A helical minibinder against a Helicobacter periplasmic protein

The binding site on this periplasmic protein from Helicobacter posed a problem of mixed chemistry. Its strands and loops placed hydrophobic side chains among lysines, a glutamine and exposed backbone groups, so a binder had to cover greasy surface without leaving polar atoms cut off from both water and a partner.

Target sequence: MNKFLLFLSCVGMLLSNDWNFDQEFLLKKDEVVSGRVMTSGGEKALSLRWTLFKKDGLVLLLKYDHFPHQFILYKDLSRDRYILNLDQSGDKNHLVLQFRGFEDRRAKIWLGVQGNVDFVLN

Starting binder sequence: LIEKGIKLIQAAASGDEEKIQAAKADLVALRGEQHAEFLDEFAESWLANRANLKEFAEAKYGAGNEEATQRFIEQQFANYLPQVLDFLLDYLQS

This is the structural model for those sequences.
Amino acid sequence: MNKFLLFLSCVGMLLSNDWNFDQEFLLKKDEVVSGRVMTSGGEKALSLRWTLFKKDGLVLLLKYDHFPHQFILYKDLSRDRYILNLDQSGDKNHLVLQFRGFEDRRAKIWLGVQGNVDFVLN
Amino acid sequence: LIEKGIKLIQAAASGDEEKIQAAKADLVALRGEQHAEFLDEFAESWLANRANLKEFAEAKYGAGNEEATQRFIEQQFANYLPQVLDFLLDYLQS
Repeated sequence: MNKFLLFLSCVGMLLSNDWNFDQEFLLKKDEVVSGRVMTSGGEKALSLRWTLFKKDGLVLLLKYDHFPHQFILYKDLSRDRYILNLDQSGDKNHLVLQFRGFEDRRAKIWLGVQGNVDFVLN
Repeated sequence: LIEKGIKLIQAAASGDEEKIQAAKADLVALRGEQHAEFLDEFAESWLANRANLKEFAEAKYGAGNEEATQRFIEQQFANYLPQVLDFLLDYLQS
């Protein structure tokens, strides 16, 4: 009967990830990931790169709908992600970036998009 | 150290290369020459962000409105300041 509890735990973990887009990137300094967020208000351009990594801090530059966001992520779980609201209507349309590691001059960055929007890589 | 760190961040917001070099020199004098390369990379990173802020502000306020553009840039750098200063000082004090 412990198999049933283990099965329910695995199913719960799978159902907790409801992302319209999710992909992990391994990026060199200044390497750009770009795409488009499809919103009810139209297509909005998005681009992402990192510009500096020192002492566990990764400096990211995210441009969304022409607005630049700059922030610093650390690998520790309390500071490893950035959440961007994709519109101002108060909807739950979110983009999440997560810094997952740094090796061989490349940053491992996960990008997820959820809500009533779509995301398409360029 | 804090005061000179803020000076470098503000110099980057201005885009004035002479102010940036002076602020970097003050930090090198205080913490040592081994930090010069990092401070160059730090300034480059924030100048890249400044360039993007300038582009956004010019689209919003018009390319000829330099005062509004610079005020916008400085407001955004002020909003970033606590996190950026923390990053800078954490490295320089290690």

All structures here were generated computationally, and the effects on binding were predicted from them, not measured. The 94-residue binder met the target through helices 3 and 4. Each mutant was made from, and compared with, the best design so far, called the template. Mutations always refer to the binder.

The E44D mutant was predicted to bind about as well as the starting design, which remained the template. Aspartate kept the negative charge on a shorter side chain, and neither residue made a lasting target contact from this spot on helix 3.

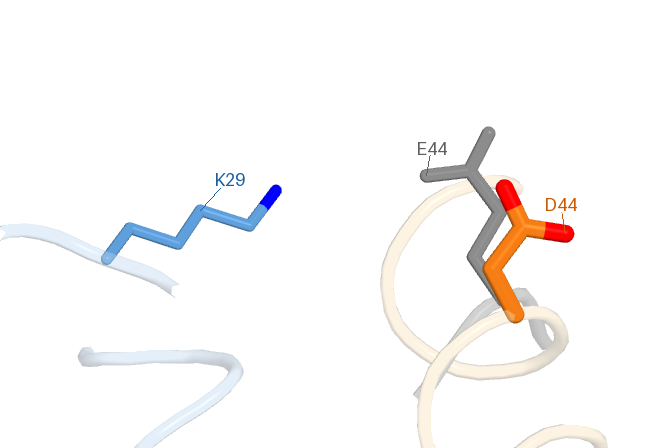
E44D near target K29, with the old side chain in gray, the new one in orange and the target's residues in blue. In every panel, a dashed line is a polar contact in that particular model; the text counts only contacts that most of the models share.

Q83N amounted to a neutral change in predicted binding and was not kept. On helix 4, glutamine had rested against target I72 and hydrogen-bonded to its backbone, whereas the shorter asparagine hardly reached it. A new contact between binder Y91 and target K55 may have offset the loss.

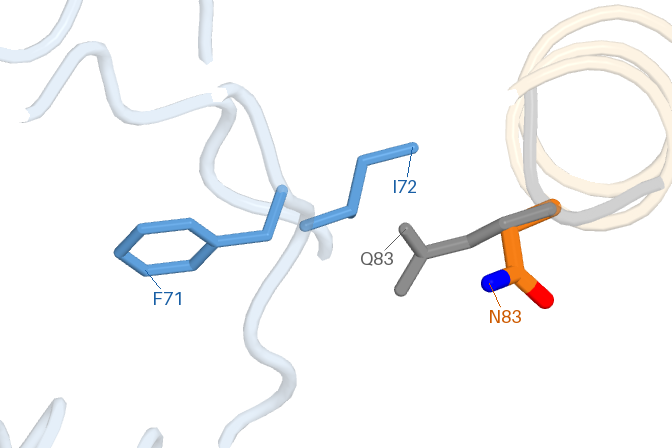
Q83N beside target F71 and I72.

N49Y produced tighter predicted binding and became the template. The helix 3 asparagine had touched target L61 and Q70, hydrogen-bonding to the latter. Tyrosine gave up that bond but spread across target L61, P68, H69 and Q70, suggesting that a broad ring suited this patch. Neighbors shifted too: binder E41 traded target L52 for a salt bridge with K54, binder S45 lost its bond to target Q70 and met L52, and binder W46 reached target V59.

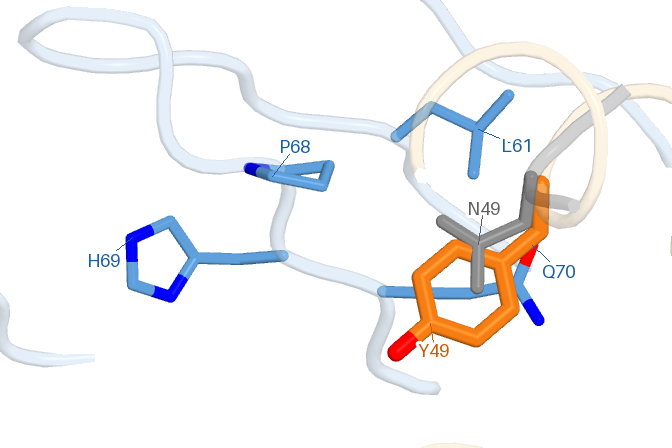
N49Y with target L61, P68, H69 and Q70.

The prediction for F38M was no change, and the template stood. The helix 3 phenylalanine had leaned on target K54, while methionine found no stable partner. Binder W46 also lost hydrophobic contacts, but binder N52 gained a hydrogen bond to target K63, perhaps balancing the account.

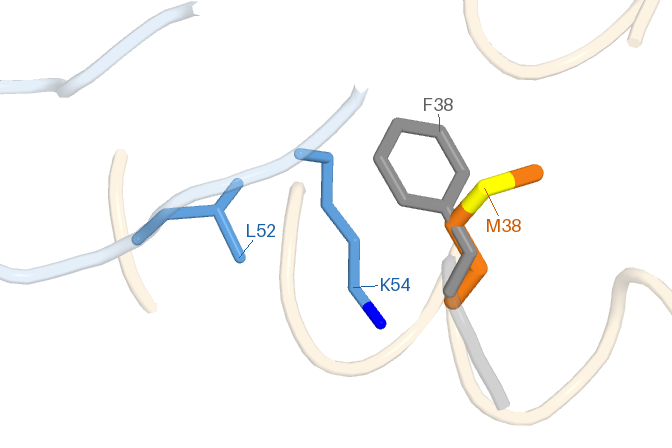
F38M near target L52 and K54.

For F56I with F72W, the computed result was weaker binding, and both were dropped. Binder F56 on helix 3 had covered target H66, F67 and P68, of which isoleucine retained only H66. Tryptophan on helix 4 preserved the contact with target F67. Lost coverage at position 56 was a plausible cause, but the mutations were not separated, and polar contacts also rearranged, including loss of the bridge from binder E41 to target K54.

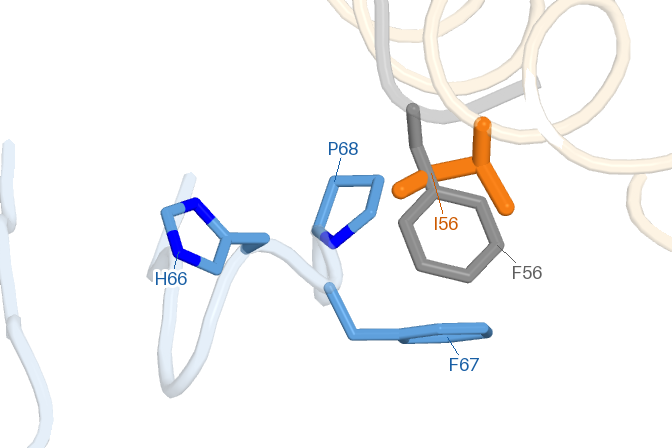
F56I with target H66, F67 and P68.

E41Y with Y49L registered as a predicted step back from the template. Tyrosine at 41 replaced the salt bridge to target K54 with glancing contacts at K29 and L52. Leucine at 49 held target P68 and Q70 but let go of L61 and H69. Either loss could have mattered, and neither mutation was carried forward.

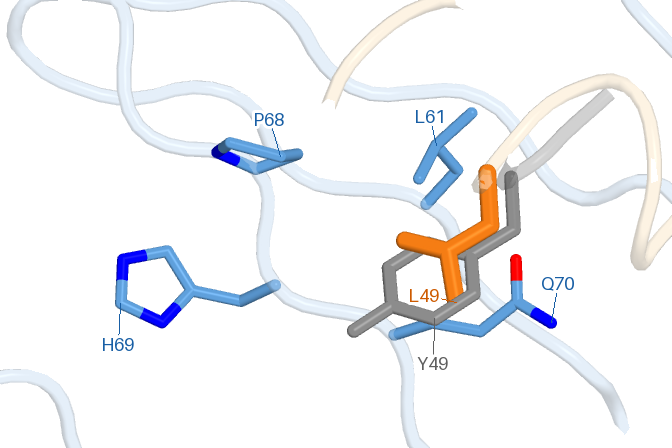
Y49L with target L61, P68, H69 and Q70.

The L53P mutant was predicted to bind far worse and was discarded. Leucine had sat against target P68, but the mutant could not be placed on the target with confidence. Proline lacks the backbone amide hydrogen that a helix uses for bonding, so it probably distorted helix 3, which carried much of the interface.

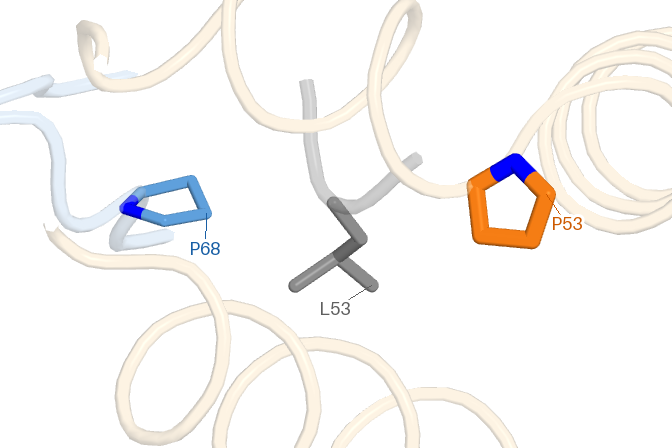
L53P near target P68, with the mutant laid onto the template's pose.

F56Y with Y80N came out as a predicted improvement, and both entered the template. Tyrosine at 56 kept the ring's contacts with target H66, F67 and P68 while adding a hydroxyl. On helix 4, binder Y80 had by then only grazed target H69 and Q70, and asparagine just brushed Q70. Such similar contacts did not explain the gain, and neither mutation could be credited alone.

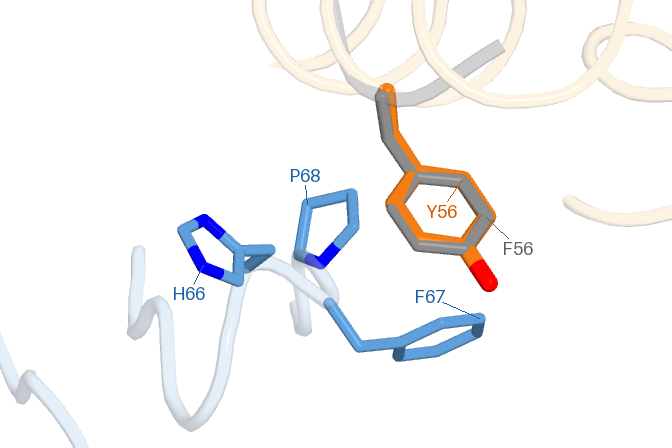
F56Y with target H66, F67 and P68.

F87T led to weaker modelled binding, so phenylalanine stayed. From helix 4, its ring had spanned target L52, K54, G57, V59 and I72, while the small, polar threonine reached only I72. Binder Q83 also lost its hold on target I72. Uncovering this largely hydrophobic patch likely cost more than a new hydrogen bond between binder D90 and target K55 returned.

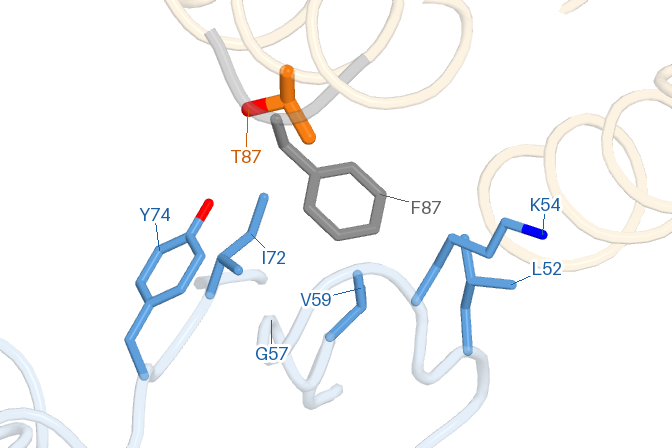
F87T with target L52, K54, G57, V59, I72 and Y74.

The predicted verdict on L53F was a loss, and leucine was retained. Phenylalanine kept the contact with target P68 and added F67, while binder W46 gained a hydrogen bond to target Q70. The contacts did not account for the result, a reminder that touching more of the target need not improve a design.

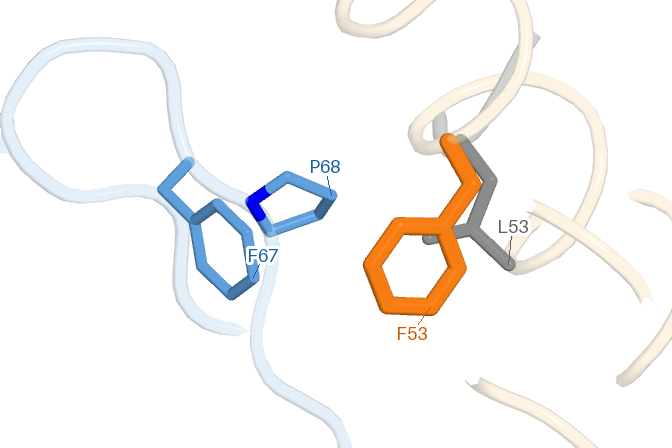
L53F beside target F67 and P68.

Computed binding for Y49W was essentially unaltered, leaving the template as it was. Tyrosine in this template lay against target L61, H69 and Q70, and tryptophan kept L61 and Q70. The patch apparently accepted a larger ring without rewarding it.

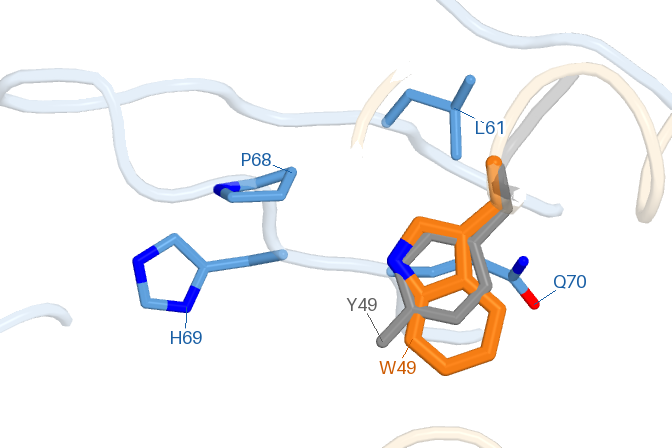
Y49W with target L61, P68, H69 and Q70.

E41H with N52W ranked level with the template in predicted binding and was not adopted. Histidine lost the salt bridge to target K54 and only skimmed L52. On the same helix, tryptophan extended the asparagine's contact with target P68 to R49, L61, L62 and K63. A loss and a gain may have cancelled, or both may have mattered little.

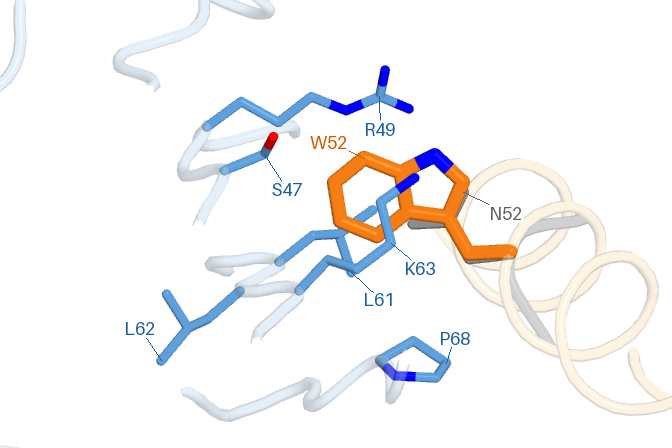
N52W with target S47, R49, L61, L62, K63 and P68.

The mutant carrying Y49E and L53M was expected to bind far worse and was set aside. Glutamate still touched target L61 and Q70, though no longer H69, and methionine met target P68 as leucine had. So small a contact change did not explain so large a drop. Putting a charge against hydrophobic target L61 may have carried a heavy cost in shed water, although methionine could have shared the blame.

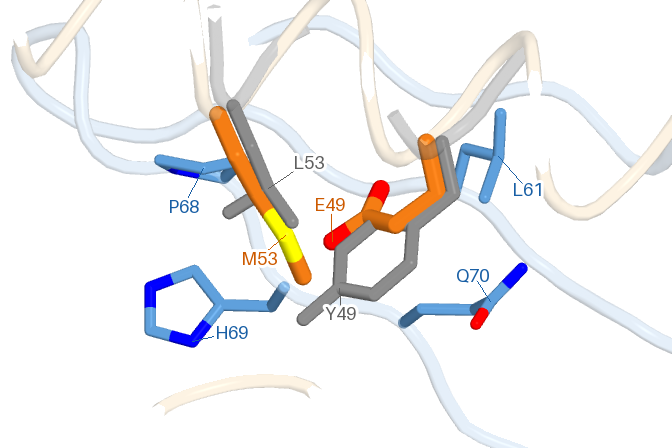
Y49E and L53M with target L61, P68, H69 and Q70.

S45A was, in sum, neutral for predicted binding, and serine stayed. Alanine on helix 3 kept the contact with target L52 but lacked the hydroxyl that had bonded to T51, and binder Y49 slipped off target H69. The hydrogen bond seemed worth little, as is common when water can supply an equivalent.

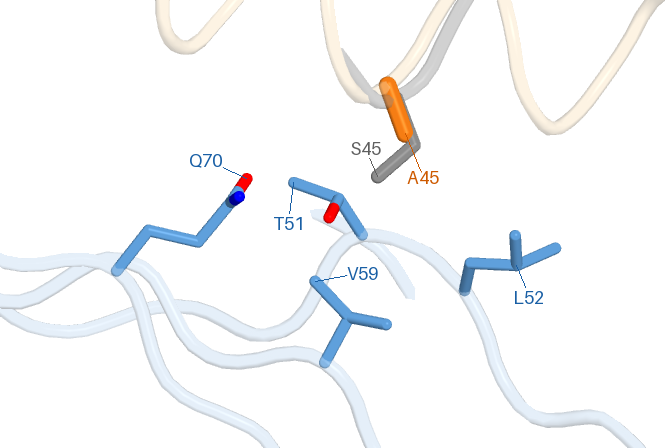
S45A with target T51, L52, V59 and Q70.

D90Y with S94M left predicted binding about the same, and neither was kept. Tyrosine on helix 4 lay against target K55 in place of the aspartate's salt bridge. In the following loop, methionine lost the serine's contact with that lysine. This edge of the interface appeared tolerant of quite different chemistry.

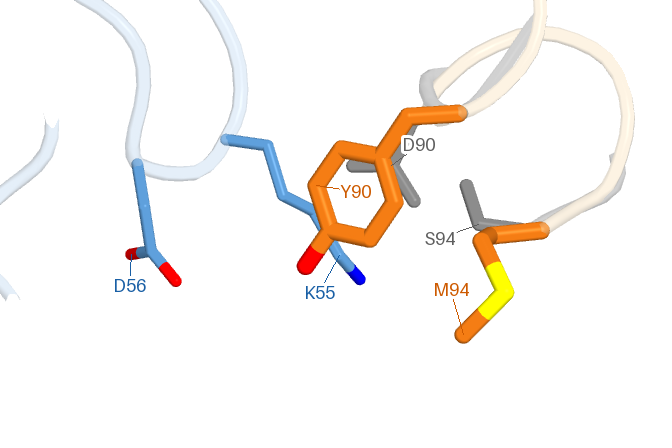
D90Y and S94M near target K55 and D56.

The computed call for Y49F was no change, so tyrosine remained. Phenylalanine covered target L61, H69 and Q70 as tyrosine had and added P68, while binder W46 gained a hydrogen bond to target Q70. This suggested that the ring mattered more than its hydroxyl.

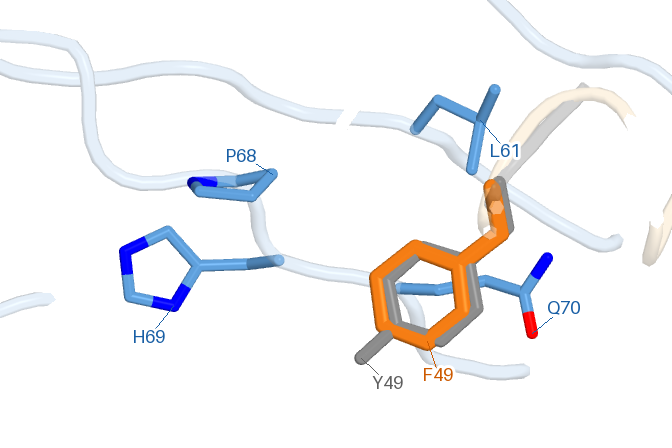
Y49F with target L61, P68, H69 and Q70.

For W46Q, the computation gave tighter binding, and this mutant became the template. The helix 3 tryptophan had pressed against target V59, Q70 and I72, whereas glutamine hydrogen-bonded to Q70. Binder N80 also gained a bond to target Q70 and binder Q83 met target F71, although binder Y49 lost target H69. An amide can both donate and accept hydrogen bonds, so the target's glutamine was plausibly better served by polar partners than by a bulky cover.

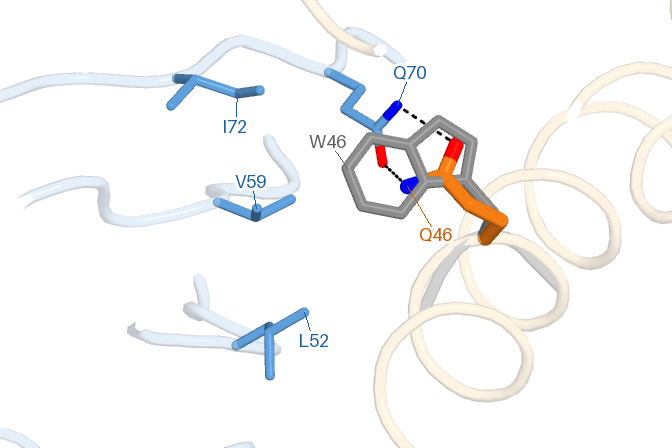
W46Q with target L52, V59, Q70 and I72.

F72L showed no predicted difference from the template and was not retained. Leucine lost the ring's contact with target F67. Elsewhere, a salt bridge formed between binder D86 and target R79 as one between binder E44 and target K29 disappeared. The ring seemed dispensable, perhaps because binder Y56 still covered target F67.

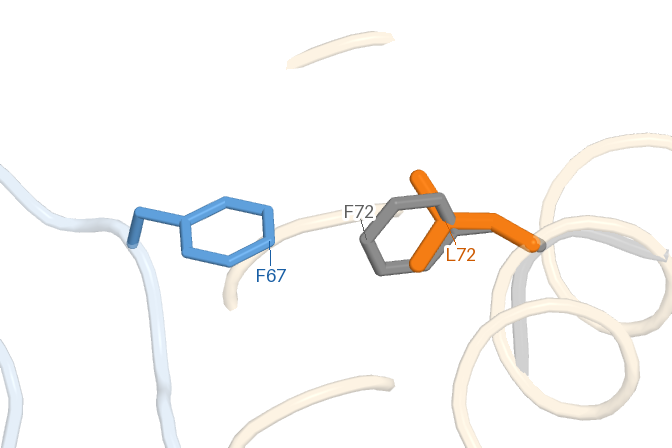
F72L beside target F67.

Y49F, now made in the template containing Q46, was again predicted to bind about equally and was not adopted. Tyrosine had touched target L61 and Q70, and phenylalanine added P68 and H69 without evident benefit. Either ring appeared adequate.

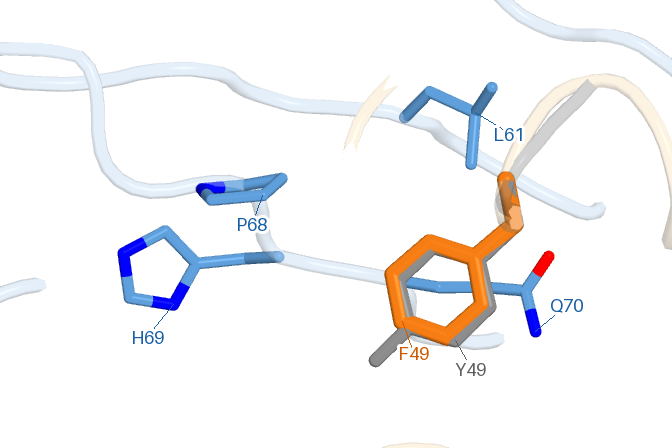
Y49F in the Q46 template, with target L61, P68, H69 and Q70.

The best design overall carried W46Q, N49Y, F56Y and Y80N. Its predicted binding ranked far above that of the start, and its interface was modelled with confidence.

Final binder sequence: LIEKGIKLIQAAASGDEEKIQAAKADLVALRGEQHAEFLDEFAESQLAYRANLKEYAEAKYGAGNEEATQRFIEQQFANNLPQVLDFLLDYLQS

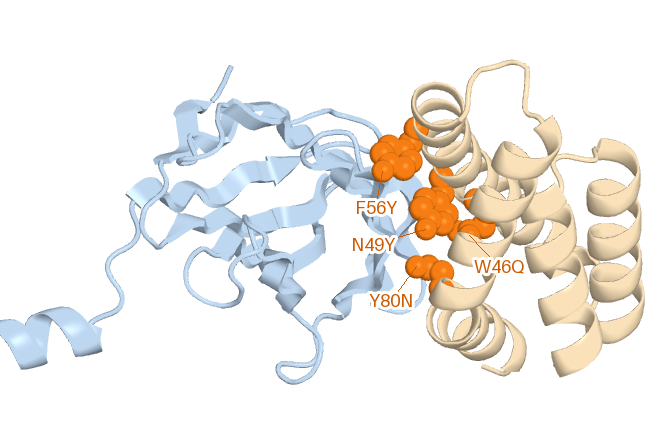
The final complex, with the target in pale blue, the binder in pale orange and the side chains that differ from the start as orange spheres.

The predictions favored a binder that laid aromatic rings over the target's hydrophobic patches and offered polar partners to target Q70. Binder position 49 suited tyrosine, phenylalanine or tryptophan against target L61 and Q70, and position 87 suited phenylalanine over target L52, V59 and I72. Glutamine was preferred to tryptophan at binder position 46. Binder Y56, over target H66, F67 and P68, and binder N80, beside target Q70, were favored as a pair. The substitutions tried at binder positions 38, 44, 45, 83, 90 and 94 made little difference, as did leucine at 72.

The predictions argued most strongly against proline at binder position 53, where leucine also outranked phenylalanine, and against glutamate at 49 combined with methionine at 53. They also disfavored a small polar residue at 87 and, on the evidence of double mutants only, exchanging the rings at 49 or 56 for branched aliphatic side chains.